# Binding the strands of LptA

A phenylalanine, surrounded by leucine, isoleucine and valine side chains, marks a site on the β-strands of LptA, a periplasmic lipopolysaccharide transport protein, here from Rhodobacterales. This case follows mutations in a 79-residue minibinder directed at that site. All structures are computed, and each change in binding reflects a model's assessment of the interface, with nothing measured.

Target sequence: MSLTRAILTITALGLATPLAAQQEQPFSTFQHNPEQPLEIVSDRLGVSQVAQTAEFIGNVEAQQGRLTLRADRMLVTYDGDNGEIERVQATGNVFLTSGTEAAEGAEADYNVSTGFLTMRGDVLLTQGQNALSSEEMRIDLSTGTGEFTGRVRTVFVPTEQQ

Starting binder: MRIDAFLARNPNATLDADGYIFVSGADSLAFYLDEDDILWVDPADDPDADDDRPHFLIDADGNLWVRDDDGNDYVLLAR

Folding the sequences together gives this model.
């Protein structure tokens, strides 16, 4: 199977209205410090010492600094040796916002040790009237840089109109 | 979470033989330790309860807390 990785190779054409995907830091507002407290509301929680997990179930809303996450479920996995968070996985109607930008998809996977967030399942990223859709999005939260793969499409509303 | 650490940090809690944990004063929450050692936290089954959704916090040190309707905090997982 030929998986075409749509690394943002679109060269600026004409007026050089660069798509957000051409800029090295299109998601700088998603940059964040993972050591801030994480406040969560959900319908229930299951904590497993054996699996080293906390699973938040039902109408999940989590907030850390400027970032707000909504999902049907959120699974937090801890490192068994030091008790630090290793991974956060959200599933079902996932919505992530910094207040100025928003991303939505079917699932998201944040690996704390690498700093990468991957979102999958009809991903839609919005900022104002501009939008980008793809099958998968991968963001380096330490730098705000992103990579989009699979049926990448952009919608750009020219500034002349407002 | 280890149950002995939970009980040590929450001295008003007792575990019964069926896995239910009674926490004196935490009327808005239900705690249950199942056969797979999963600690479940739910709203209490009380139609007169003031709030139907528990609030959780993972603090900067990675400790996991829940807050009841009266503002009491219970540690669920500690480093």
């Amino acid at each position: 199977m030929s998986l075409t990785r749509a690394i943002l190779t679109i060269t600026a054409l004409g007026l050089a209205t660069p798509l957000a995907a051409q800029q090295e830091q299109p998601f700088s507002t998603f940059q964040h410090n993972p050591e801030q407290p994480l406040e969560i509301v959900s319908d229930r929680l299951g904590v497993s010492q054996v699996a080293q997990t906390a699973e938040f179930i039902g109408n999940v809303e989590a907030q850390q600094g400027r970032l707000t996450l909504r999902a049907d479920r959120m699974l937090v996995t801890y490192d068994g040796d030091n008790g630090e968070i290793e991974r956060v996985q959200a599933t079902g109607n996932v919505f992530l916002t910094s207040g100025t930008e928003a991303a939505e998809g079917a699932e998201a996977d944040y690996n704390v040790s690498t700093g990468f967030l991957t979102m999958r399942g009809d991903v839609l990223l919005t900022q104002g009237q501009n939008a980008l859709s793809s099958e998968e999005m991968r963001i380096d939260l330490s730098t705000g840089t992103g990579e989009f793969t699979g049926r990448v499409r952009t919608v750009f509303v020219p500034t002349e109109q407002q | 979470m280890r149950i002995d650490a939970f009980l040590a940090r929450n001295p008003n809690a007792t575990l019964d033989a069926d896995g239910y944990i009674f926490v004196s004063g935490a009327d808005s929450l239900a705690f249950y330790l199942d056969e797979d050692d999963i600690l479940w936290v739910d709203p209490a089954d009380d139609p007169d309860a003031d709030d139907d959704r528990p609030h959780f916090l993972i603090d900067a040190d990675g400790n996991l807390w829940v807050r009841d309707d009266d503002g009491n905090d219970y540690v669920l997982l500690a480093r």

In the starting model, the binder's fourth strand forms backbone hydrogen bonds with target L45 and V47, and its fifth with target L38 and I40. Each step mutates the best design so far and is compared with it. Residues belong to the binder unless assigned to the target.

## Step 1: M1I/R53N/D59L

M1I/R53N/D59L makes predicted affinity far lower and is dropped. The loop residue R53 lies against target V41, S42, D43 and N59, forming a salt bridge with that aspartate and a hydrogen bond to the asparagine's backbone. The shorter, neutral N53 keeps only packing on target S42 and a hydrogen bond to target D43. I1 gains contact with target Q52 and Y78, while position 59 still just grazes the target. Losing arginine's reach is a plausible cause, though it is not tested alone.

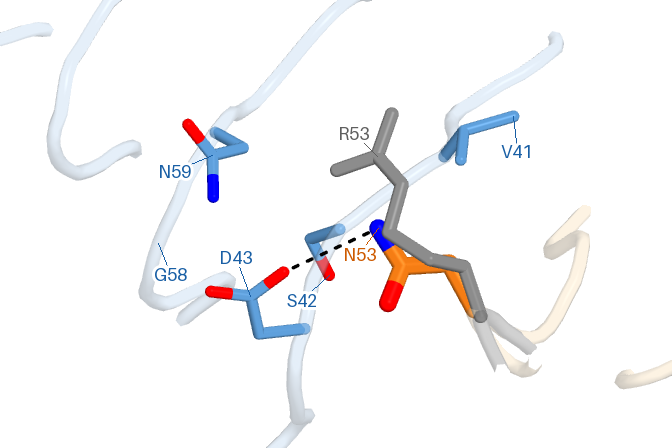
R53N beside target V41, S42, D43 and N59, with the old side chain gray, the new one orange and target residues blue. Dashes in these pictures mark polar contacts in a single prediction; a bond that most other predictions lack is treated as absent in the text.

## Step 2: R2I/N10H/H55R

Predicted affinity is higher with R2I/N10H/H55R, which becomes the best design so far. In the first helix, R2 rests on target Q49. I2 keeps that contact, adds a hydrogen bond to it through the backbone, and packs on target V47, a natural partner for a nonpolar side chain. Position 10 stays clear of the target, and R55 only brushes target V41, where H55 packed. I2 offers the most direct explanation, but the credit belongs to the set.

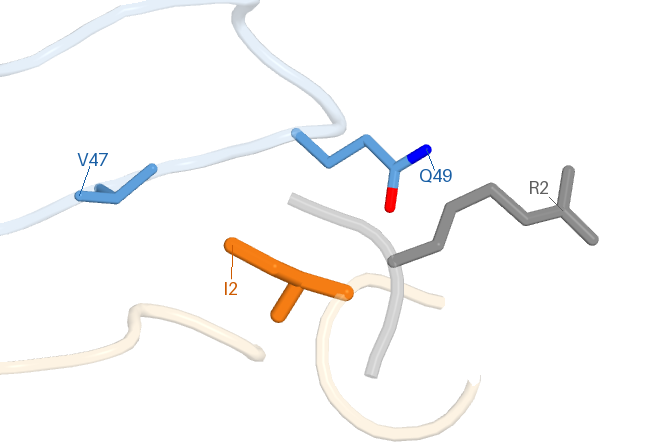
R2I with target V47 and Q49.

## Step 3: I38L/D42E/F56L

I38L/D42E/F56L is set aside, with much lower predicted affinity. Position 38 shifts from target G46 to target S48. E42 preserves the salt bridge to target R44, and L56 preserves the packing on target I40, L45 and F56. Nearby, however, I58 loses contact with target I40 and V76, suggesting that the mutations together loosen the fit of the fifth strand.

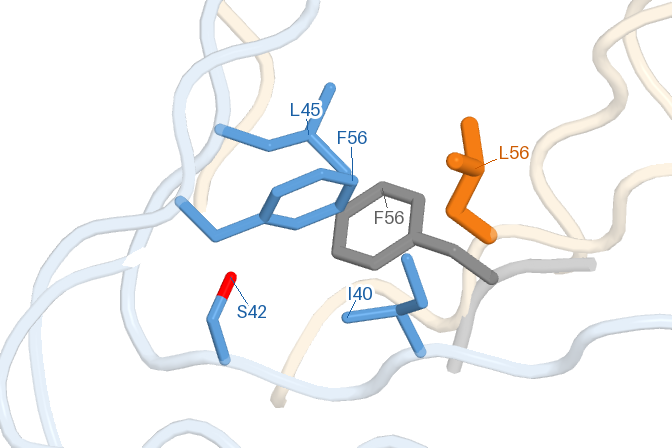
F56L among target I40, S42, L45 and F56.

## Step 4: F56M

F56M leaves predicted affinity about the same, so phenylalanine stays. Methionine retains the backbone hydrogen bond to target I40 and the packing on target I40, L45 and F56, and also reaches target V41 and S42. A flexible nonpolar chain can apparently stand in for the ring.

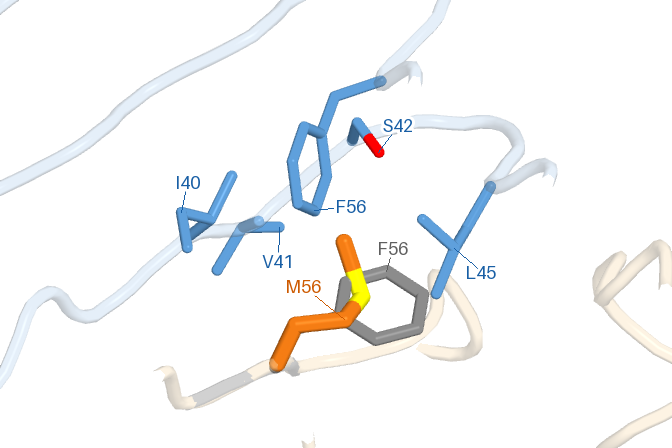
F56M with target I40, V41, S42, L45 and F56.

## Step 5: D42S

With D42S, predicted affinity is higher, and the mutation is carried forward. On the fourth strand, D42 forms a salt bridge with target R44, whereas serine barely reaches target D43 and R44. Elsewhere, L57 regains contact with target E39, and L77 packs on target V47 and Y78. The salt bridge is evidently dispensable. Removing an acid close to target D43 may relieve repulsion, or the smaller residue may let the binder settle better.

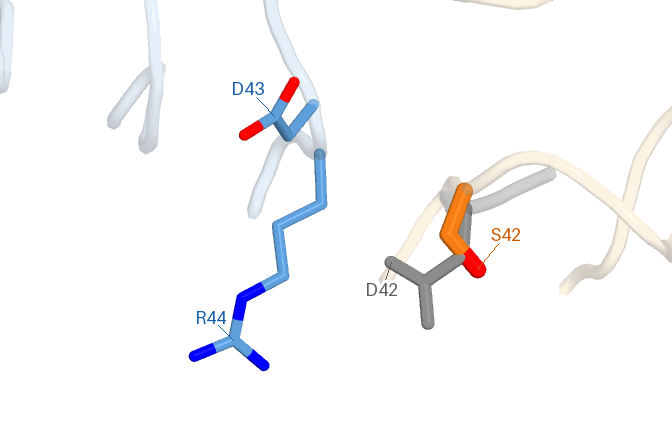
D42S next to target D43 and R44.

## Step 6: L39K/I58V/A60G

L39K/I58V/A60G gives far lower predicted affinity and is discarded. The model cannot place this variant reliably, so only the old contacts offer clues. L39 pairs through its backbone with target V47, and I58 fits among target L38, I40, V76 and I85. A charge at 39, a smaller side chain at 58 or a more flexible loop at 60 could each unsettle the paired strands.

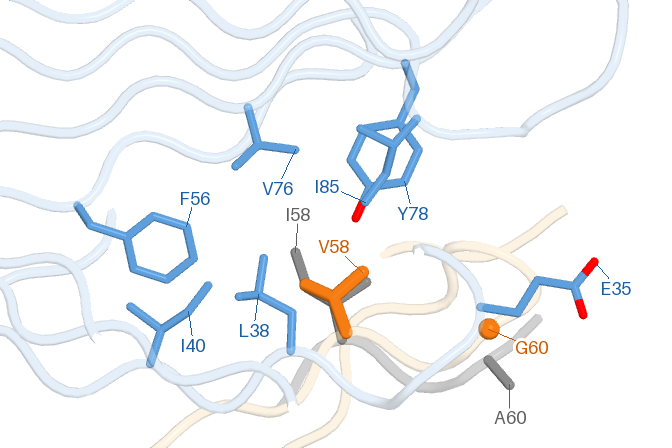
I58V and A60G, shown with target E35, L38, I40, V76 and I85.

## Step 7: F22R

Predicted affinity is essentially unchanged by F22R, which is not kept. Neither side chain makes lasting contact with the target from the second strand, which probably explains why so large a chemical change matters so little.

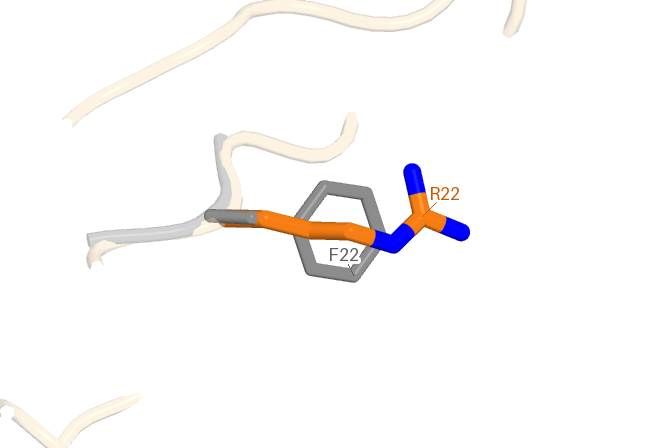
F22R, with no target residue near enough to draw.

## Step 8: S24K/L57I/A60L

S24K/L57I/A60L has similar predicted affinity and is not adopted. Position 24 remains off the interface, and I57 touches target E39 more lightly than leucine does. L60 packs along target E35, Q36 and P37, which alanine scarcely reaches. Covering this largely polar loop brings no net gain in this combination.

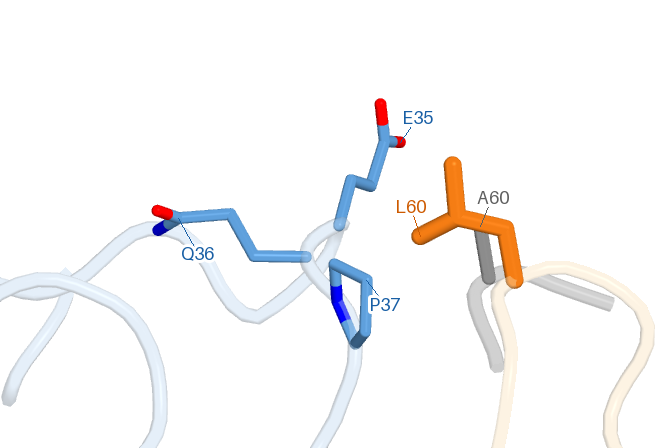
A60L along target E35, Q36 and P37.

## Step 9: F22H/S24K/L57I

F22H/S24K/L57I holds predicted affinity about level, and the best design so far stands. H22 and K24 have no steady target partners, and I57 rests on target E39 as leucine does, so the interface sees little difference.

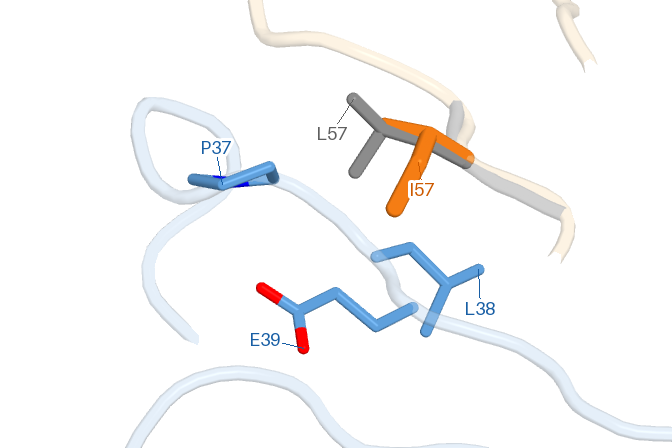
L57I beside target P37, L38 and E39.

## Step 10: F22H/L57I/A60L

For F22H/L57I/A60L, predicted affinity hardly moves, and none is retained. H22 stays off the interface and L60 again covers target E35, Q36 and P37. This time I57 keeps its packing on target E39, which strengthens the inference that the extra loop contact adds little.

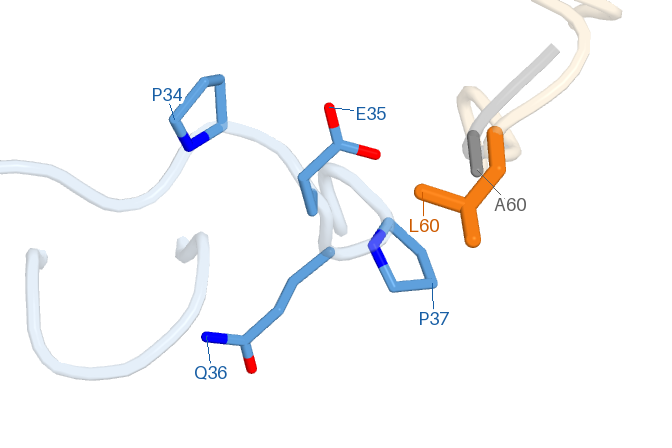
A60L with target P34, E35, Q36 and P37.

## Step 11: L39V/I58L/R79E

Predicted affinity is lower for L39V/I58L/R79E, so it is left behind. V39 keeps the backbone bond to target V47, and L58 meets the same nonpolar partners as isoleucine. At the binder's end, E79 loses the contact R79 made with target G83, and elsewhere L64 leaves target V47. Altered side-chain shape or the charge reversal could be responsible, and the contacts do not settle which.

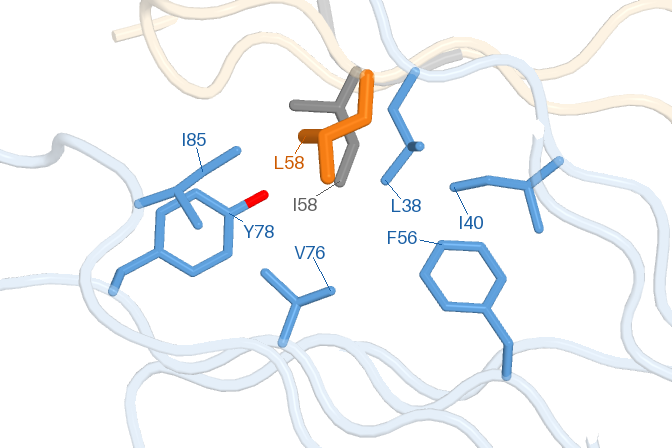
I58L among target L38, I40, V76 and I85.

## Step 12: L39Y/V41A/L64I

L39Y/V41A/L64I has far lower predicted affinity and is rejected. No dependable bound arrangement emerges. Before mutation, L39 and V41 make backbone bonds to target V47 and L45, and L64 packs on those same residues from the sixth strand. Changing bulk and branching all at once may spoil this fit, and alanine is also a weaker strand former than valine.

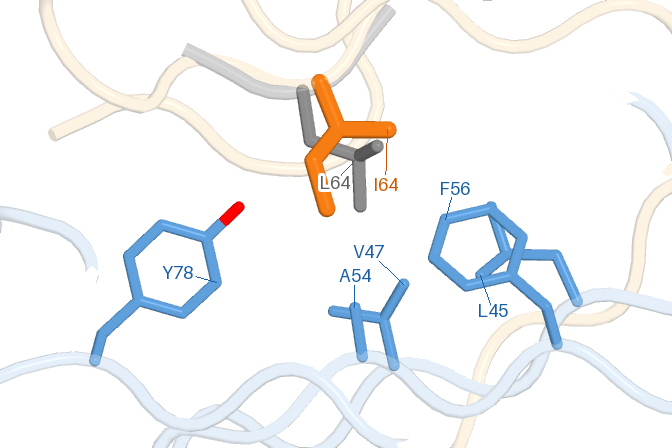
L64I with target L45, V47, A54, F56 and Y78.

## Step 13: D37N

D37N makes predicted affinity much lower, and aspartate stays. The variant has no reliable placement on the target. D37, on the fourth strand, only skims target V47, so its contacts do not explain the result. Its carboxylate might support the binder's own structure.

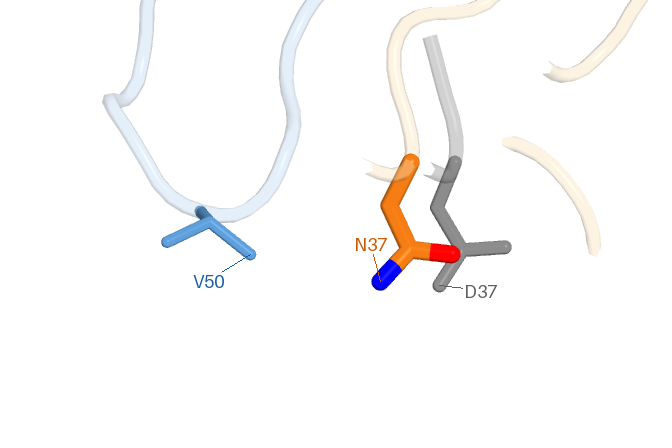
D37N near target V50.

## Step 14: L57I

Predicted affinity is about the same with L57I alone, and leucine is retained. Both isomers lie against target E39, and A60 picks up contact with target E35. The fifth strand seems to accept either shape here.

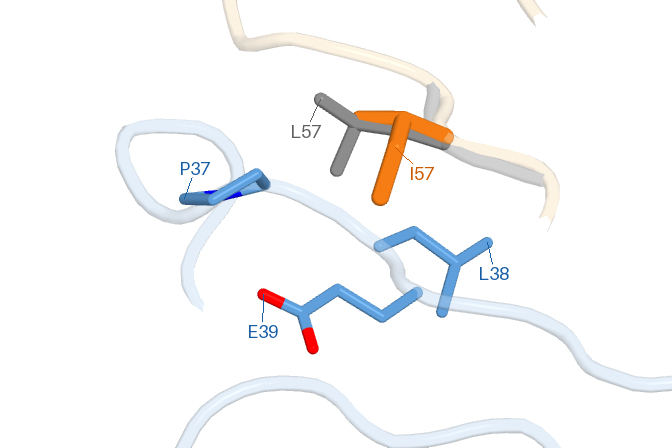
L57I alongside target P37, L38 and E39.

## Step 15: I38M/W40Y/R53W

With I38M/W40Y/R53W, predicted affinity is far lower, and the set is dropped. M38 extends from target G46 to target V47 and S48. The broad ring of W40 covers target R44, L45, G46 and I57, but the smaller Y40 keeps only the arginine and glycine. W53 loses all of R53's steady target contacts. Either loss could outweigh what methionine adds.

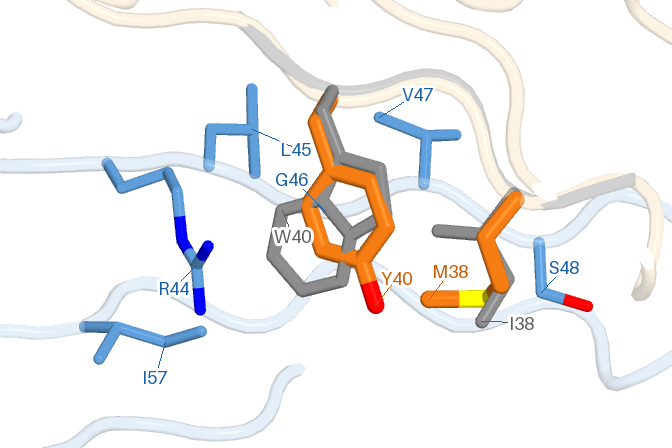
W40Y and I38M with target R44, L45, G46, V47, S48 and I57.

## What the predictions favor

The best design overall is that of step 5, carrying R2I/N10H/H55R/D42S. Its interface is confidently modelled, and its predicted affinity is far higher than at the start.

Final binder: MIIDAFLARHPNATLDADGYIFVSGADSLAFYLDEDDILWVSPADDPDADDDRPRFLIDADGNLWVRDDDGNDYVLLAR

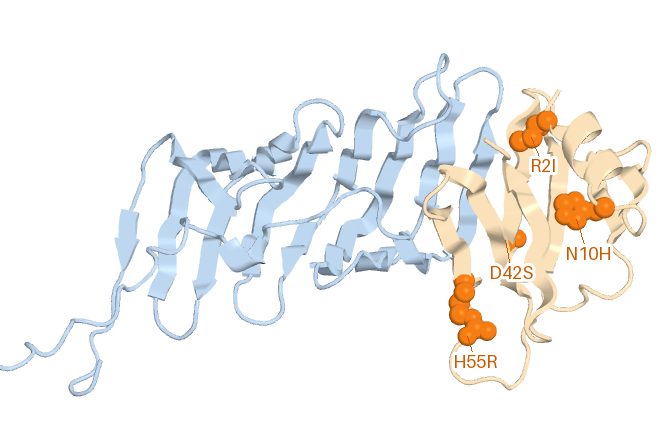
The final complex, with the target pale blue, the binder pale orange and side chains that differ from the start as orange spheres.

The predictions favor backbone pairing on both sides of the site: binder L39 and V41 with target V47 and L45, and binder F56 and I58 with target I40 and L38. Nonpolar side chains fill in around these bonds, with phenylalanine or methionine at 56, isoleucine at 58, leucine at 64, and I2, L76 and L77 on target V47. The best design also keeps tryptophan at 40 over target G46 and arginine at 53 beside target D43, although neither is tested in isolation.

At 42, a small neutral serine is preferred to aspartate, despite the lost salt bridge. Positions 22, 24 and 57 tolerate the substitutions tried, as does 60 with leucine, without predicted gain. The changes to avoid are D37N and the combinations that replace R53 or remodel the paired strands at 38–41 and 58.